Mutating a minibinder against holo-[acyl carrier protein] synthase

The target is holo-[acyl carrier protein] synthase from Mycoplasmopsis.

Target sequence: MFNHNIGLDMTKISRFQELKKSTIIRILSAEEFIEFDELKSDYEKQKFLATRWCIKEAMFKADNAIPAFDKITIIKKQGVYIHSDFMISTTDEDDLIIAVVMKK

Starting binder: GEIARIRELLDKIIALDPSQADVVEEVKKVMRENPDEKVMAAKAQPVLIAAAKKGGPAARTIAELVYYLIEVEDADDDEDDEFKEMKAQ

Co-folded model of the target and the binder:
Amino acid sequence: MFNHNIGLDMTKISRFQELKKSTIIRILSAEEFIEFDELKSDYEKQKFLATRWCIKEAMFKADNAIPAFDKITIIKKQGVYIHSDFMISTTDEDDLIIAVVMKK
Amino acid sequence: GEIARIRELLDKIIALDPSQADVVEEVKKVMRENPDEKVMAAKAQPVLIAAAKKGGPAARTIAELVYYLIEVEDADDDEDDEFKEMKAQ
């Protein structure tokens, strides 16, 4: 099962500059938004958005039946991104983020 | 309407966590003092965000109310082209 449901996505962090609040709440769950709001710098906010977007796009590519992005909560614990239905790995360099996910 | 939904969520917050009574009363004060719903929604958000950050059994419901208030604040914006353009790539 898991080796047939792999998704990959890449995005630029700079795409997430100065997004409207109405756009942000379409990307993030309410729980993620509380975490996002705590971030102090524009860059940290942009990277948070870009990372969650990239993971969720990868998830959609792995499974077209996932919920809307604002109903998906990704947890980060000790540097690891966690979701009950997907294994997740990310990398970033400069302005680029890549996410790979595998449906469990 | 919007006010009824907000009150419903405030009641749920107290039911889940009675210790949030002061937060709920502060939000009700903002509602009384601000008849313009967009202004009210904007002013209530910081109070609720701070409460959600503390955690507890109502934290998810508080975050849900924050999201609803953001929608009320932005009610006259049509489905925003920005999100659609991002998905089109």
């Amino acid at each position: 099962m898991f080796n047939h449901n792999i998704g990959l996505d890449m995005t630029k962090i700079s795409r997430f500059q100065e997004l409207k609040k109405s756009t942000i709440i379409r990307i993030l769950s309410a729980e993620e938004f509380i975490e996002f709001d705590e971030l102090k710098s524009d860059y940290e906010k942009q990277k948070f958005l870009a990372t969650r977007w990239c993971i969720k796009e990868a998830m959609f590519k792995a499974d077209n039946a996932i919920p809307a992005f604002d109903k998906i909560t990704i947890i980060k614990k000790q540097g690891v991104y966690i979701h009950s239905d997907f294994m997740i790995s990310t990398t970033d360099e400069d302005d680029l983020i890549i996410a790979v996910v595998m449906k469990k | 309407g919007e006010i009824a939904r907000i009150r419903e969520l405030l009641d749920k917050i107290i039911a889940l966590d009675p210790s949030q009574a002061d937060v709920v009363e502060e939000v009700k004060k903002v509602m009384r003092e601000n008849p313009d719903e967009k202004v009210m929604a904007a002013k209530a958000q910081p109070v609720l965000i701070a409460a959600a950050k503390k955690g507890g059994p109502a934290a998810r419901t508080i975050a849900e109310l924050v999201y609803y208030l953001i929608e009320v604040e932005d009610a006259d914006d049509d489905e925003d082209d920005e999100f659609k353009e991002m998905k089109a790539q």

Every structure and outcome here comes from comparing computer-predicted interfaces, not from measurement.

1. Problem: In the starting binder, the first incumbent, Y67 lies against target I25, S29, A30 and F33 and hydrogen-bonds to the L28 and S29 backbone. Binder M86 touches target F16, L19 and W53. Do Y67->Q and M86->L make this binder stickier to the target?

Solution: No, it is predicted to be about equally sticky. Q67 keeps target I25, A30 and the L28 bond, while L86 keeps target F16 and W53. The smaller side chains apparently suffice, but neither is carried forward.

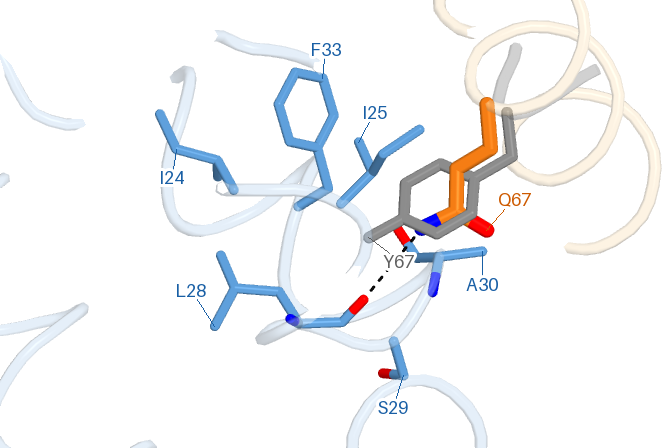
Y67->Q beside target I25, L28, S29, A30 and F33, with the old side chain gray, the new one orange and target residues blue. The close-ups each come from a single predicted structure, whose polar contacts are dashed; some don't hold up in repeat predictions, and the text doesn't count them.

2. Problem: Binder F83, in helix 5, rests on target T23, R26 and I27. Does F83->D reduce the binder's affinity for the target?

Solution: Yes, it reduces predicted affinity, and the incumbent stays. The variant cannot be placed reliably on the target. A short, charged side chain probably cannot cover the largely nonpolar surface beneath the ring.

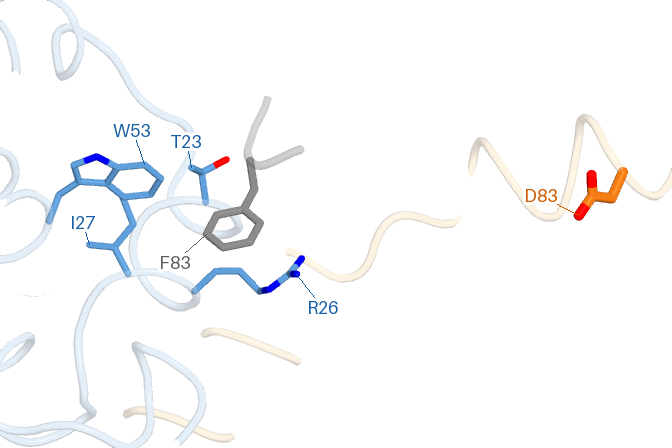
F83->D, overlaid on the incumbent's pose, near target T23, R26, I27 and W53.

3. Problem: Binder M86 meets target F16, L19 and W53, and its backbone hydrogen-bonds to target R15. Hypothetically, would M86->L alone make binding worse or better?

Solution: Neither, by prediction, so methionine stays. Leucine keeps the backbone bond and touches target R15, F16 and W53, though not L19. One hydrophobic side chain seems able to replace another here.

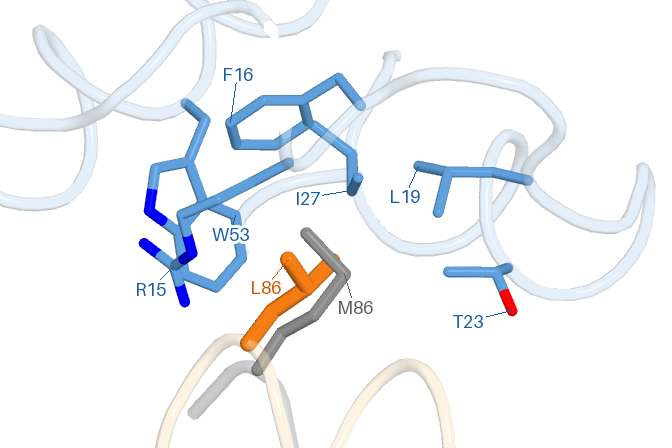
M86->L among target R15, F16, L19 and W53.

4. Problem: True or false: M86->W, at that same patch of target F16, L19 and W53, makes the binder weaker.

Solution: False; predicted binding barely shifts, and the incumbent stays. Tryptophan also reaches target T23 and I27, but binder E82 loses its hydrogen bonds to target K20 and T23 while gaining a salt bridge to K20. Gains and losses may cancel.

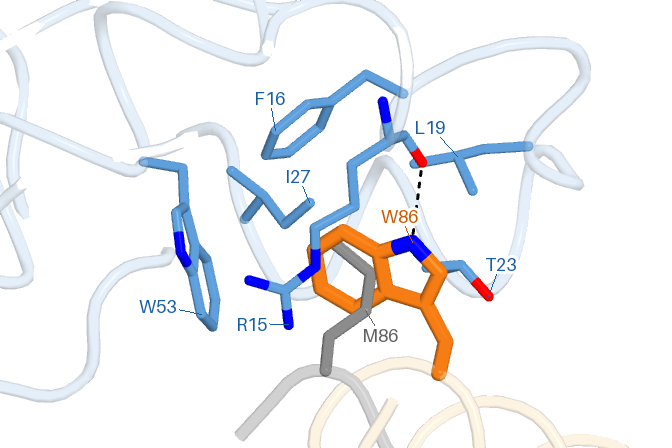
M86->W among target R15, F16, L19, T23, I27 and W53.

5. Problem: Does F83->E, replacing the ring that covers target T23, R26 and I27, make this binder stickier?

Solution: No, it is predicted to be less sticky, so F83 stays. Again no trustworthy bound arrangement emerges. Both acids fare poorly despite the nearby positive charge of target R26, suggesting that this position needs nonpolar bulk.

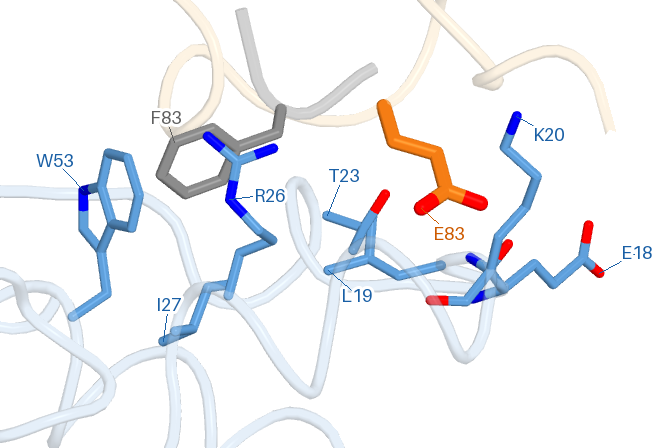
F83->E, overlaid on the incumbent's pose, near target T23, R26, I27 and W53.

6. Problem: In helix 4, binder R60 forms a salt bridge with target E31, while binder D74 only grazes target K21 and S22. Do R60->K and D74->T reduce affinity?

Solution: No, they raise predicted affinity greatly, and this variant becomes the incumbent. K60 touches target E31 without the salt bridge, and T74 settles against target S22. Neutral threonine may be easier to bury than aspartate, but neither mutation is tested alone, so the credit cannot be assigned.

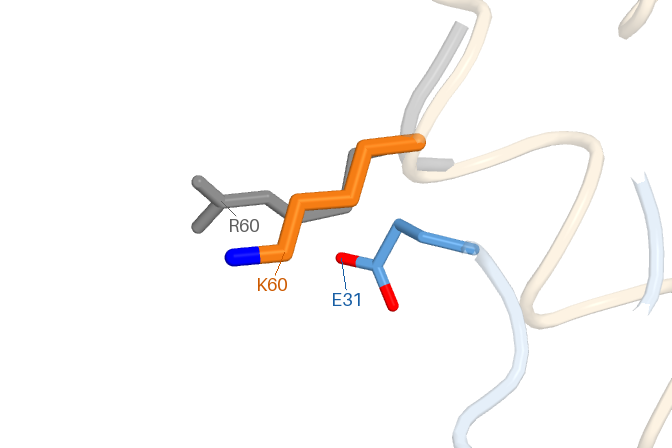
R60->K beside target E31.

7. Problem: Also in helix 4, binder V66 touches target F33, and binder E71 just brushes target I25. Hypothetically, would V66->M with E71->D make binding worse or better?

Solution: Neither in the model, so both are set aside. M66 spreads over target A30, F33 and I34, while D71 remains peripheral. Binder A63 loses target A30 and I34, so methionine may merely take over surface already covered.

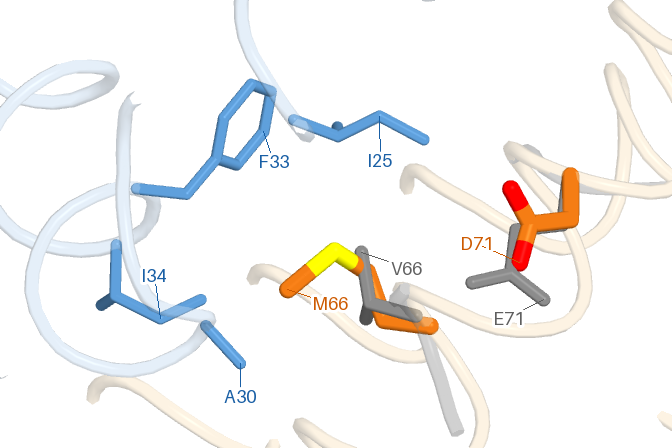
V66->M and E71->D near target I25, A30, F33 and I34.

8. Problem: Binder D77, in a loop, touches and hydrogen-bonds to target S22. True or false: D77->H makes the binder weaker.

Solution: True, it is predicted to become weaker, and D77 stays. Histidine finds no lasting partner, and binder Q89 loses its hydrogen bond to target R15. Aspartate, a compact hydrogen-bond acceptor, probably helps fasten the loop to the serine.

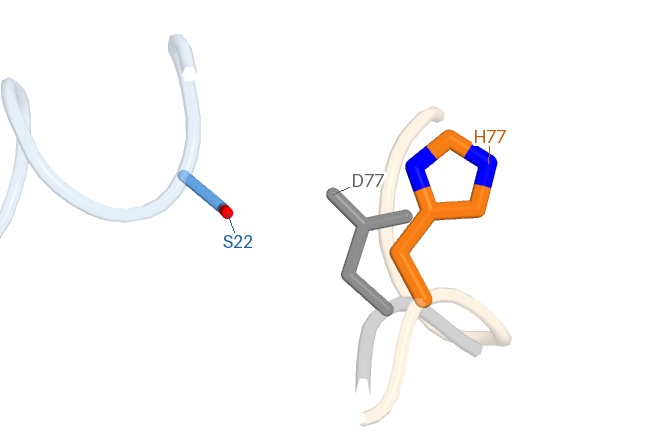
D77->H beside target S22.

9. Problem: Binder Y67 now covers target I25, L28, S29, A30 and F33, retaining its bonds to the target backbone. Does Y67->Q alone make this binder stickier?

Solution: Yes, it is predicted to be stickier and becomes the incumbent. Q67 touches only target A30, while binder V66 gains target I34. Removing the ring might let the helix settle, but the contacts do not really explain the gain. The same mutation brought no benefit in variant 1, where other binder residues differed.

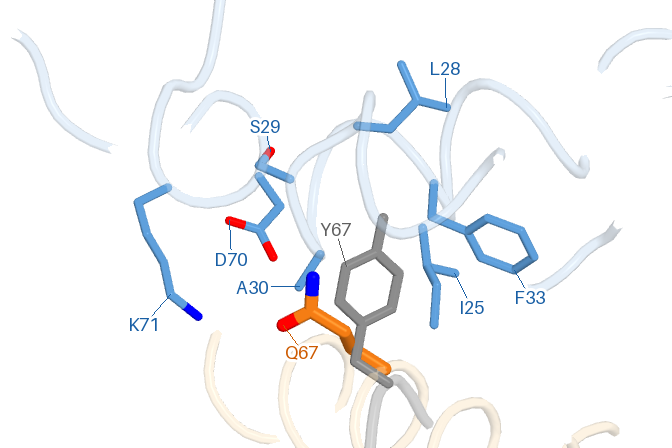
Y67->Q near target I25, L28, S29, A30 and F33.

10. Problem: Binder A59, in helix 4, makes no consistent contact with the target. Does A59->F reduce affinity?

Solution: No, it raises computed affinity, and F59 joins the incumbent. The ring lies against target E31 and I34, and binder I49 gains contact with target D37. Phenylalanine likely spans a gap that alanine is too short to cross, burying more surface.

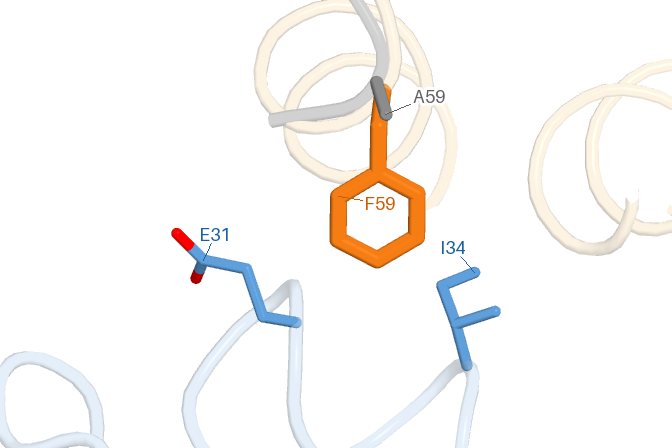
A59->F beside target E31 and I34.

11. Problem: Along helix 4, binder A63 touches target A30 and I34, and binder I70 touches target K21, I25 and F33. Hypothetically, would A63->V with I70->L make binding worse or better?

Solution: Worse, by prediction, so neither is kept. V63 adds target E31, and L70 loses target K21. Despite some gains nearby, binder F59 loses target I34 and binder V66 loses target F33. The new shapes may disturb a close fit, though either mutation could be responsible.

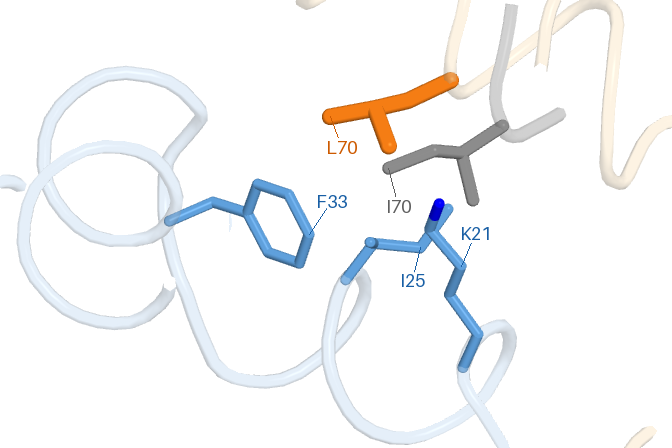
I70->L beside target K21, I25 and F33.

12. Problem: Binder E82, in helix 5, touches target L19, K20 and T23, hydrogen-bonding to T23 and the K20 backbone. True or false: E82->Q makes the binder weaker.

Solution: False; modelled binding hardly moves, and E82 stays. Glutamine preserves both hydrogen bonds and still lies against target L19 and T23, suggesting that the negative charge is dispensable.

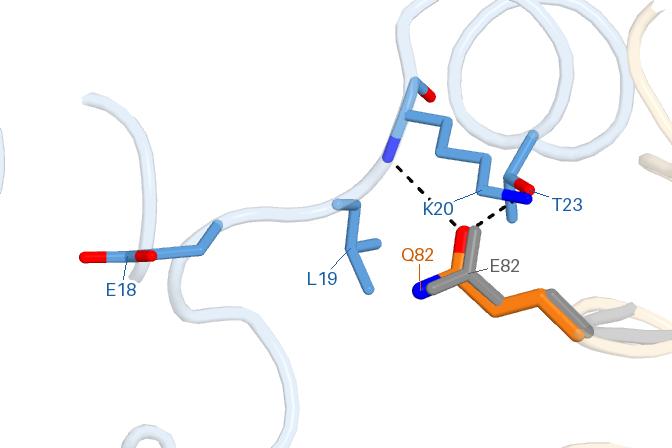
E82->Q near target E18, L19, K20 and T23.

13. Problem: Binder Q67 touches only target A30. Does Q67->I make this binder stickier?

Solution: No, it is expected to be about equally sticky, so glutamine stays. Isoleucine reaches target I25, A30 and F33. As with tyrosine, wider contact from this position seems to bring no advantage.

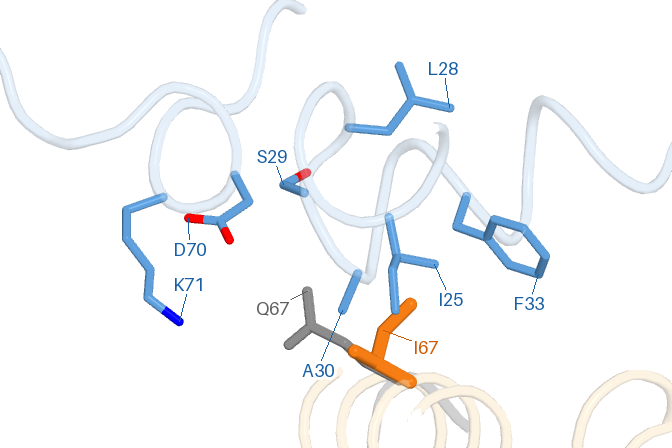
Q67->I near target I25, L28, S29, A30 and F33.

14. Problem: Binder K53, in helix 3, forms a salt bridge with target D37 and touches target E38. Does K53->R reduce affinity?

Solution: No, it leaves predicted affinity about as it is, and K53 stays. Arginine pairs with target E38 instead, probably exchanging one salt bridge for a comparable one.

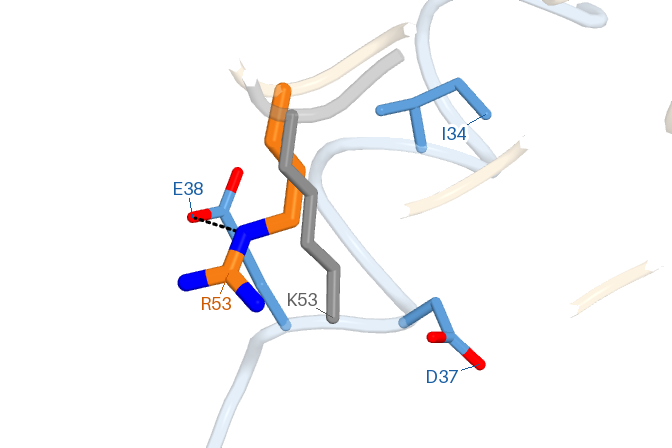
K53->R near target I34, D37 and E38.

15. Problem: Binder K53 engages target D37 and E38, and binder F59 covers target E31 and I34. Hypothetically, would K53->N with F59->V make binding worse or better?

Solution: Far worse in the prediction, so the incumbent stands. N53 hydrogen-bonds to target E38 but forms no salt bridge, and V59 has no stable contact. Losing charge and losing reach may both matter, but their effects are not separated.

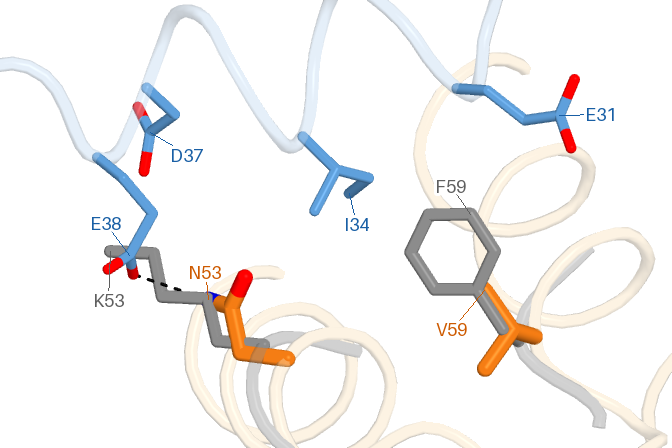
K53->N and F59->V near target E31, I34, D37 and E38.

16. Problem: Binder E82 hydrogen-bonds to target K20 and T23, and binder M86 sits against target F16, L19 and W53. True or false: E82->K with M86->Q makes the binder weaker.

Solution: True, it is predicted to become much weaker, and neither is kept. The binder shifts, neither new residue holds onto the target, and binder D80 and F83 both lose target R26. Reversing a charge, putting a polar group on a hydrophobic patch, or both may dislodge helix 5.

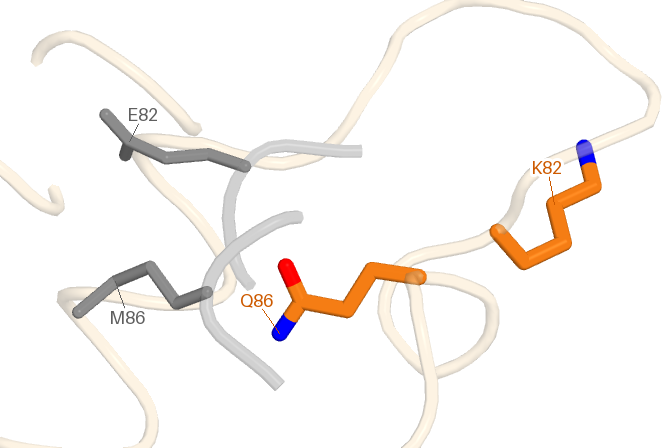
E82->K and M86->Q, with the incumbent overlaid on the variant's pose.

17. Problem: Binder F59 rests on target E31 and I34, and binder A63 on target A30 and I34. Do F59->V and A63->I make this binder stickier?

Solution: No, it is predicted to be far less sticky, and the incumbent stays. I63 adds target E31, but V59 loses its hold. Binder I49 and K53 lose target D37, and binder A52 loses target I34. Extra bulk at 63 may push helix 3 away, although the missing ring could also contribute.

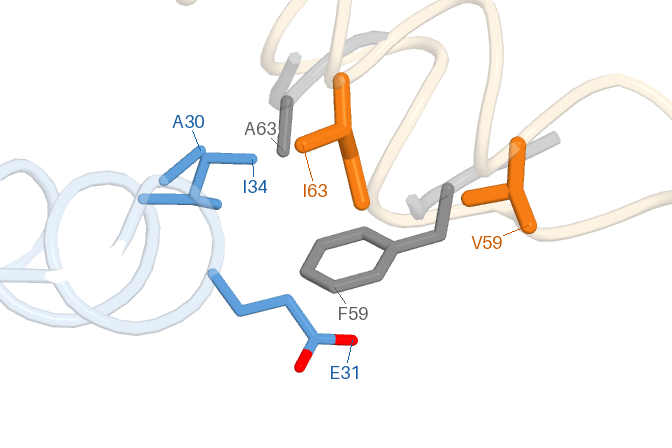
F59->V and A63->I near target A30, E31 and I34.

The best design overall is variant 10, which carries A59->F, R60->K, Y67->Q and D74->T. Its interface is confidently modelled, and it is predicted to bind far better than the start.

Final binder: GEIARIRELLDKIIALDPSQADVVEEVKKVMRENPDEKVMAAKAQPVLIAAAKKGGPAFKTIAELVQYLIEVETADDDEDDEFKEMKAQ

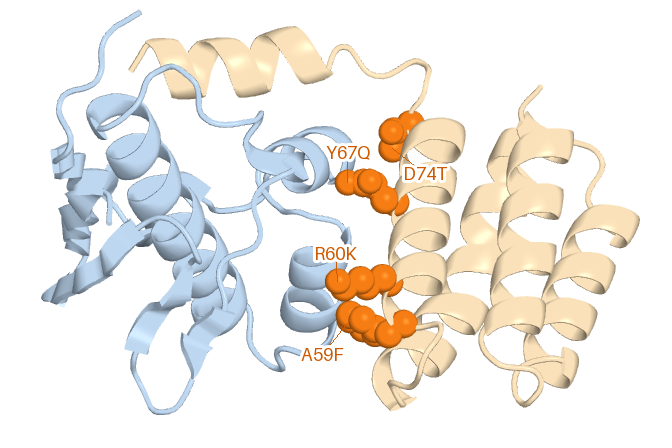
The final complex, with the target pale blue, the binder pale orange and side chains that differ from the start as orange spheres.

In binder helix 5, the predictions favor F83 against target T23, R26, I27 and W53, and a hydrophobic residue at 86 against target F16 and W53, where methionine, leucine and tryptophan perform alike. Beside them, they favor hydrogen bonding from glutamate or glutamine at 82 to target K20 and T23, and from binder D77 to target S22.

In helices 3 and 4, they favor lysine or arginine at 53 facing target D37 and E38, F59 reaching target E31 and I34, and glutamine or isoleucine rather than tyrosine at 67. Binder K60 and T74 are favored as a pair, with A63 and I70 best left as they are.

The predictions argue against acids at binder position 83 and histidine at 77. From paired mutations only, they also discourage shrinking 59, enlarging 63, removing the charge at 53, and combining lysine at 82 with glutamine at 86.